Mutations in a nanobody designed against a bacterial 1,4-dihydroxy-2-naphthoyl-CoA hydrolase

A tryptophan at the end of a helix marked the site studied on the target, a bacterial 1,4-dihydroxy-2-naphthoyl-CoA hydrolase. All structures and changes in binding described here were computed, and none was checked by experiment.

Target sequence: MLSTTRRVEFRDTDAAGIMHFSAFFPMMESAEHELLRSWGMSVMPRERGPNDVTWPRVAATCDYLAAARFEDILAINVSVLKVGNSSVQYGFDFSRDETPIAKGTLTAVCCRLDTSGLTKVPIPDSVRQLMQG

Starting nanobody (VHH) sequence: QVQLVESGGGLVRTGGSLRLSCAASGSTSSDRPTKWYRQAPGLQREWIATILPNGRTVYASSVEGRFTGSRENEETVYLYLNNLEPEDTAVYYCEVILVDTGDSYWGQGTQVTVSS

Predicted complex (target, then binder):
Amino acid sequence: MLSTTRRVEFRDTDAAGIMHFSAFFPMMESAEHELLRSWGMSVMPRERGPNDVTWPRVAATCDYLAAARFEDILAINVSVLKVGNSSVQYGFDFSRDETPIAKGTLTAVCCRLDTSGLTKVPIPDSVRQLMQG
Amino acid sequence: QVQLVESGGGLVRTGGSLRLSCAASGSTSSDRPTKWYRQAPGLQREWIATILPNGRTVYASSVEGRFTGSRENEETVYLYLNNLEPEDTAVYYCEVILVDTGDSYWGQGTQVTVSS
């Protein structure tokens, strides 16, 4: 689990200064990347070893609970909700001063990219241990 | 910026042991994992262990049970190499990754040579 924050910026809002529904998704992706980095991983390693994988997204959801406004500081709690054989679902809880703002999910699939293309593979045991801890 | 220095490599007989260290210098205040890799001549770099800020350690199957990682403090981690075999001969590297920026820092490596 990782806790991080994001400020609602002008680019994230409509003309009334209310956060646009779509702005949550880039924040979720950035928070997921921070979670991976806290495990010493990257969503796309620059140097690829025999055990390196990549994580294409296959689904994303977000439920909106309360408005967020320009300049709000959102707390984002990131957790692993489900670990399958080759898939992982991350959960995201957004809040402002303990008030729930939104809840989202991202689902990614473990793949190897090689000369024959992108192939779904089981999550490596080392990574599975990090996801389940 | 972070500078890393690996040390503790050397020549050892099969079945021997070594302790490698990774010392980080420079100002970082964020929690960060430290990773150990090795690279034998002509092979791709292989991840072997990750030491989390809280001390939890995860190992590659190739070294599990023989290698042990520990965190001394925010700046220094150790990797204990036990029951070494000739196949463990490699240059051993450490890497740290800053969680907030994604910046990655590497040491220059320390050579481990296991003779039969």

Residues were numbered sequentially along each chain, without an antibody scheme. In the starting model, the binder's CDR1 lay against target S38, W39 and G40, CDR2 against W39, S126, Q129 and L130, and CDR3 against E34, R37 and S38. Each variant was made from the working design, the best obtained up to that point. All mutations were in the binder, and the contact partners named for them belonged to the target.

The first variant combined K35T and L98S. K35 had hydrogen-bonded to the backbone of G40, while L98 grazed R37. The predicted interaction with the target suffered. No reliable pose emerged, but threonine may have been too short to reach G40.

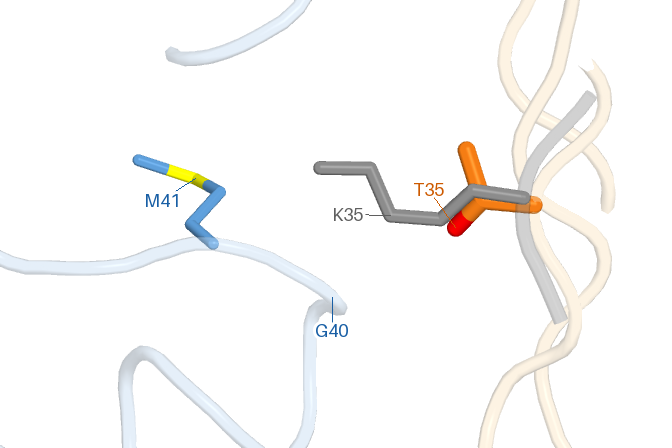
K35T near target G40 and M41, with the old side chain in gray, the new one in orange and target residues in blue. Only one of the repeated predictions is pictured each time, with dashes for its possible hydrogen bonds; only those that persist from model to model count as bonds in the text.

T50S and V58L altered CDR2, where T50 brushed W39 and V58 rested on S126 and L130. The pair was expected to weaken binding. The binder could not be placed with confidence, leaving the cause open.

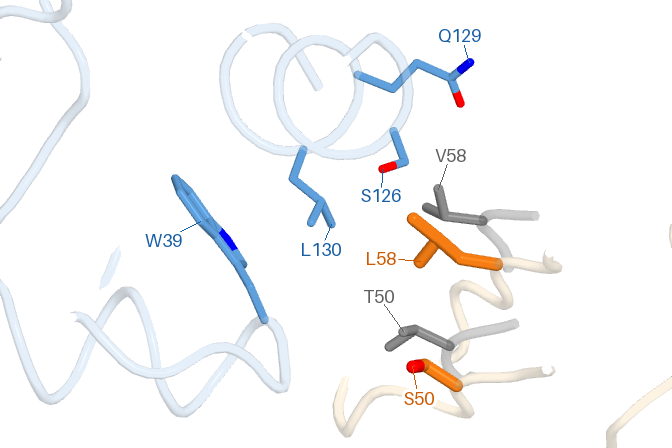
V58L and T50S with target W39, S126, Q129 and L130.

P53A, R56K and V99A came together. P53 had no stable contact, R56 bonded to the Q129 backbone, and V99 lay against E34, R37 and S38. With these mutations, the binder's modelled hold tightened, and the variant became the working design. K56 bonded to the G133 backbone, A99 kept a backbone hydrogen bond to R37, and A53 had no steady partner. Valine's bulk appeared dispensable, although no single mutation could be credited.

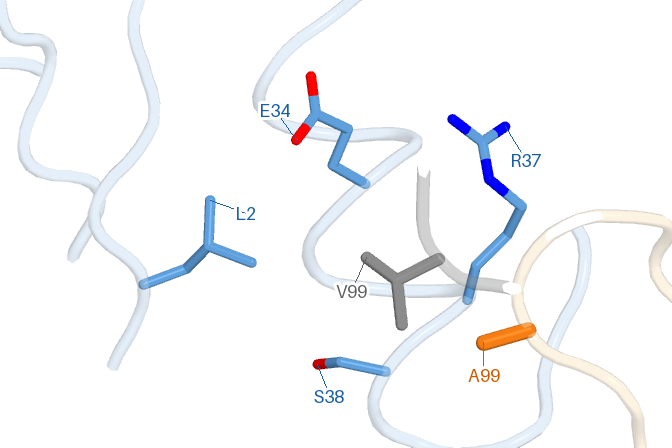
V99A with target L2, E34, R37 and S38.

In the variant carrying P33E, Y59W and I97V, the replaced proline had contacted W39 and G40, the tyrosine had grazed Q129, and the isoleucine had met G40. Relative to the working design, the mutations greatly weakened the computed association. No dependable pose was found, though a larger, charged side chain near W39 may have been costly.

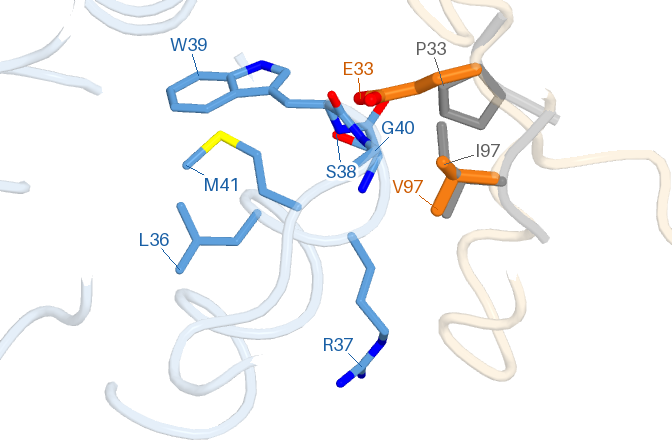
P33E and I97V, laid onto the earlier design's pose, with target L36 through M41.

D100R changed a CDR3 residue with no lasting target contact. Predicted binding was far stronger than that of the working design, and the mutation was kept. R100 hydrogen-bonded to T4 and the T5 backbone, and through its own backbone to R37. Its length and hydrogen-bond donors probably let it engage the target's N-terminal strand, despite the like charge of R6 nearby.

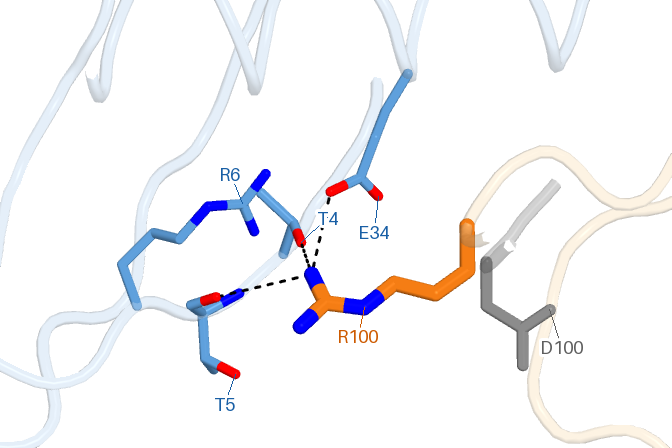
D100R with target T4, T5, R6 and E34, the old binder laid onto the new pose.

P33A replaced the CDR1 proline lying against S38, W39 and G40. The complex was predicted to form more readily, and alanine was carried forward. A33 only skimmed R37 through G40, so contacts did not explain the gain; a smaller residue may have eased the fit at the helix end.

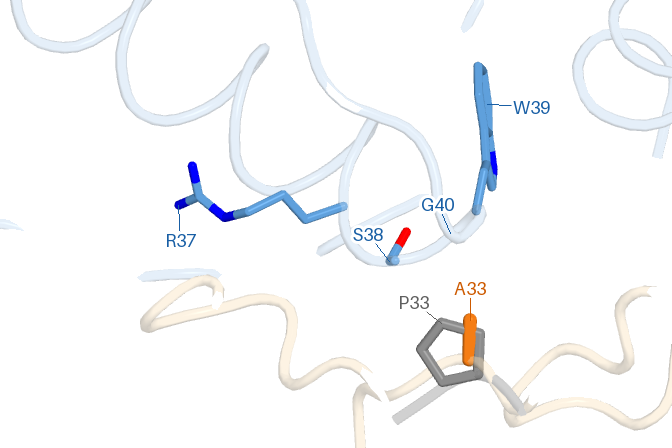
P33A with target R37, S38, W39 and G40.

V58A shortened a side chain resting on Q129 and L130. The modelled interaction suffered. A58 still met both, as well as S126, while binder K56 shifted from G133 toward L130 and A33 settled against W39. Valine probably filled the space beside this helix better.

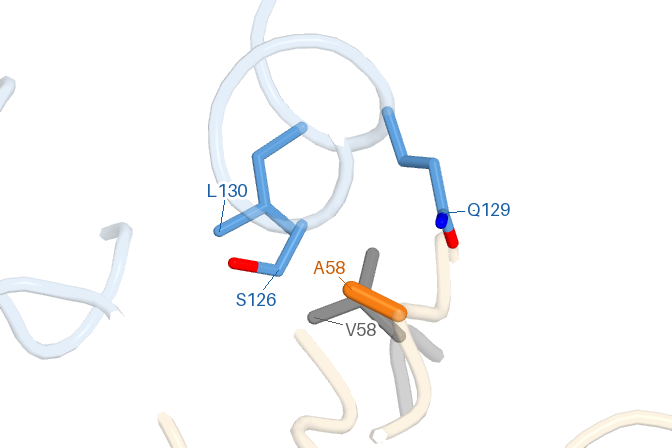
V58A with target S126, Q129 and L130.

A33Y and Y59T changed residues in light contact with the helix end and S126, respectively. The pair was expected to weaken binding greatly. No convincing pose resulted; tyrosine may have crowded the helix end, though Y59T could also have contributed.

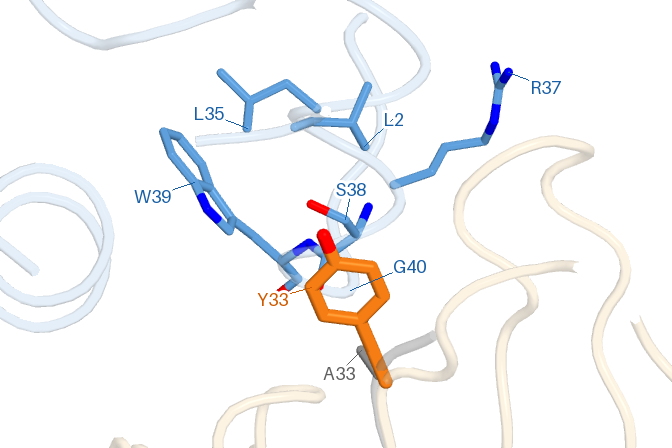
A33Y, laid onto the earlier design's pose, with target L2, L35 and R37 through G40.

R100D restored aspartate where arginine had bonded to T4 and T5 and now also formed a salt bridge with E34. The computed hold loosened sharply. D100 merely brushed R37, presumably being too short to reach the strand and unsuited by charge to E34.

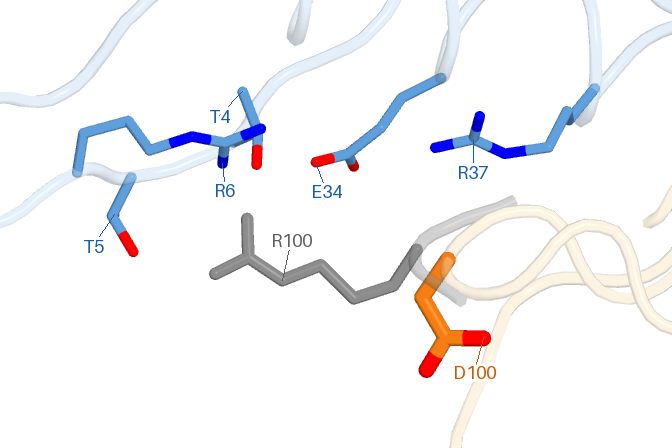
R100D with target T4, T5, R6, E34 and R37.

L52S and N54F were paired in CDR2, where L52 had rested on W39 and L130 and N54 had no regular partner. They strengthened the predicted association and entered the working design. S52 retained W39, and F54 nestled against M1, L2, S38 and W39. Binder A53 gained a backbone-to-backbone hydrogen bond with S38, and framework W47 met P50. The ring plausibly covered a largely nonpolar patch, with serine allowing a closer approach, but their contributions were not separated.

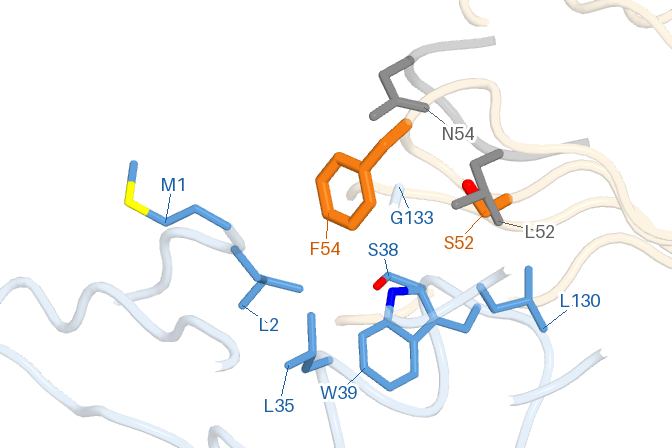
N54F and L52S with target M1, L2, L35, S38, W39, L130 and G133.

S52G, L98F and G102S altered one residue touching W39 and two grazing R37. Modelled binding was far weaker than that of the working design. S102 pressed on R37 and F98 stayed peripheral, but G52 lost W39, binder F54 lost S38 and W39, and W47 left P50. Glycine may have loosened CDR2, although the CDR3 mutations could not be excluded.

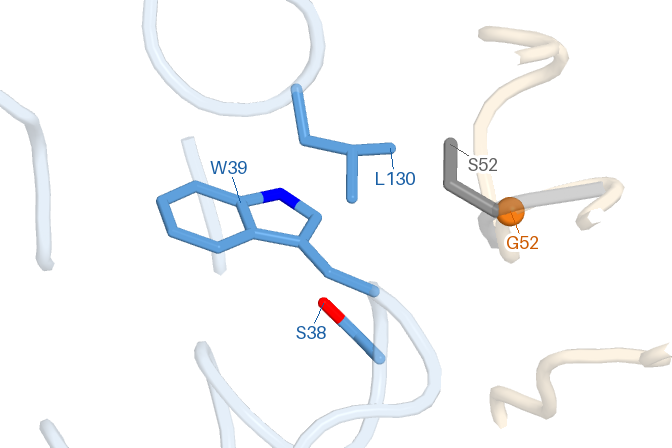
S52G with target S38, W39 and L130.

A33L, L98I and G102S replaced the alanine against S38 and the same two residues near R37. The complex was predicted to form much less readily. The binder adopted a different pose, with L33 on target L65, A66 and P100, and S102 bonded to target R96 and T99. Leucine perhaps did not fit the original site.

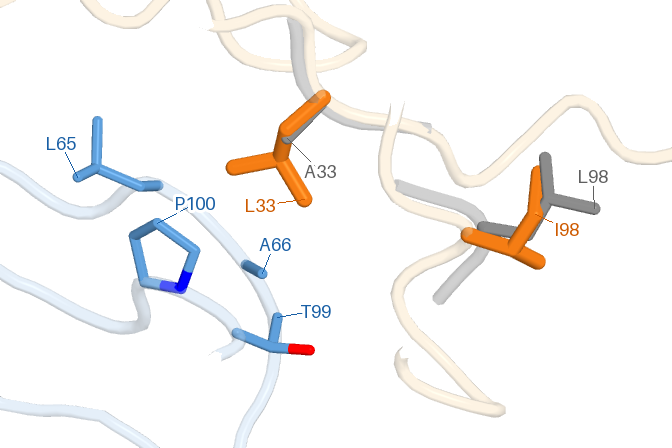
A33L and L98I with target L65, A66, T99 and P100, the old binder laid onto the new pose.

R100Y exchanged the arginine linking T4, T5 and E34 for an aromatic residue. The computed interaction suffered. Y100 lay against E34 and its backbone bonded to R37, but the strand hydrogen bonds and salt bridge vanished, as did the contacts of binder W47 with P50 and I97 with G40. Packing apparently could not replace arginine's polar interactions.

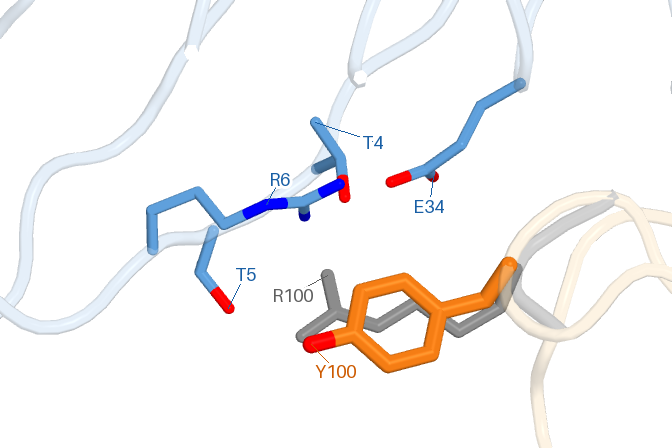
R100Y with target T4, T5, R6 and E34.

F54Y added a hydroxyl to the ring covering M1, L2, S38 and W39. Binding was expected to remain about the same, and phenylalanine was retained. Y54 lay on S38 and W39 and hydrogen-bonded to S38, possibly offsetting the loss of M1 and L2.

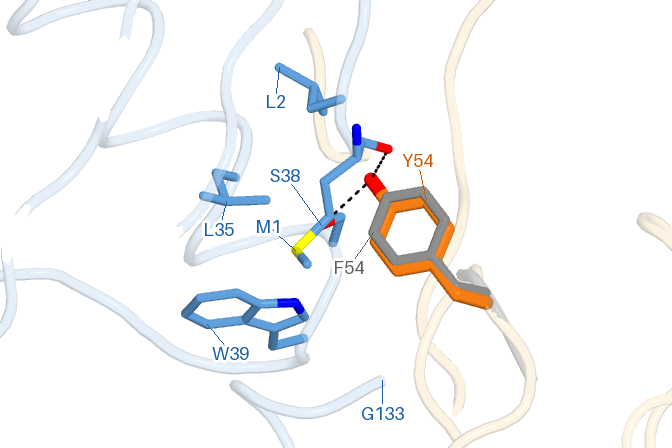
F54Y with target M1, L2, L35, S38, W39 and G133.

F54S and I97Q removed that ring and the isoleucine against G40. The predicted hold loosened. S54 only grazed G133 and Q97 met R37, while binder W47 and K56 lost P50 and Q129, respectively. Uncovering the nonpolar patch was a likely cause, though I97Q was not tested alone.

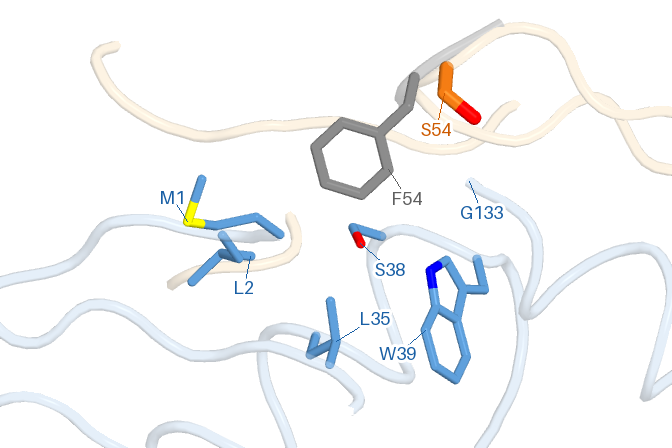
F54S with target M1, L2, L35, S38, W39 and G133.

T50Y and A99N enlarged a threonine brushing W39 and L130 and an alanine set against R37 and S38. They greatly weakened the modelled association. No reliable pose was obtained, and crowding at either position was possible.

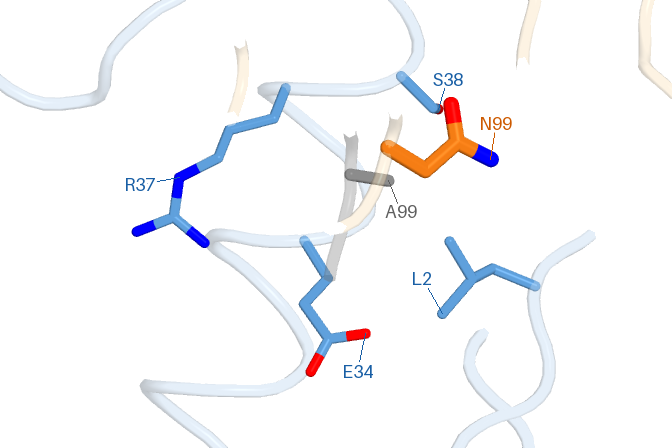
A99N with target L2, E34, R37 and S38.

T57H and G102Q changed residues that had scarcely reached Q129 and R37, respectively. Computed binding was far weaker than that of the working design. Both contacts stayed marginal and binder I97 gained R37, so the contacts did not account for the loss.

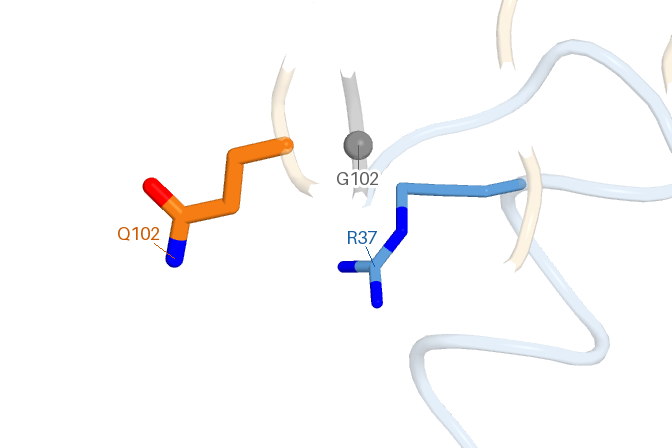
G102Q with target R37.

The best design overall carried P33A, L52S, P53A, N54F, R56K, V99A and D100R. It was predicted to bind far better than the starting nanobody, with a confidently modelled interface.

Final sequence: QVQLVESGGGLVRTGGSLRLSCAASGSTSSDRATKWYRQAPGLQREWIATISAFGKTVYASSVEGRFTGSRENEETVYLYLNNLEPEDTAVYYCEVILARTGDSYWGQGTQVTVSS

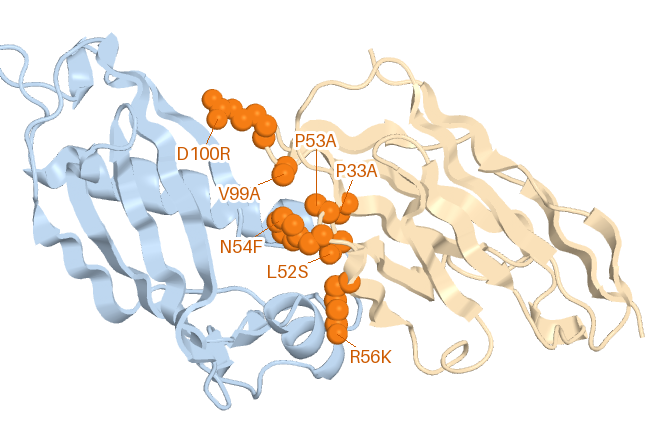
The final complex, with the target in pale blue, the binder in pale orange and side chains that differ from the start as orange spheres.

The predictions favored a binder that surrounded the target's helix end, R37 through G40, with small residues and reached outward with larger ones. The clearest preference was for arginine at binder position 100, joining target T4, T5 and E34. An aromatic ring at 54, phenylalanine or tyrosine, suited the patch around target W39, and valine at 58 suited the helix bearing Q129 and L130. Alanine was favored at 33, while the small residues at 52, 53 and 99 were supported only in combination, as was keeping K35 and I97 against target G40. The predictions argued against aspartate or tyrosine at 100 and alanine at 58. Less certainly, since these came with other mutations, they disfavored bulk at 33, 50 and 99, glycine at 52, loss of the ring at 54, and replacement of binder L98 or G102.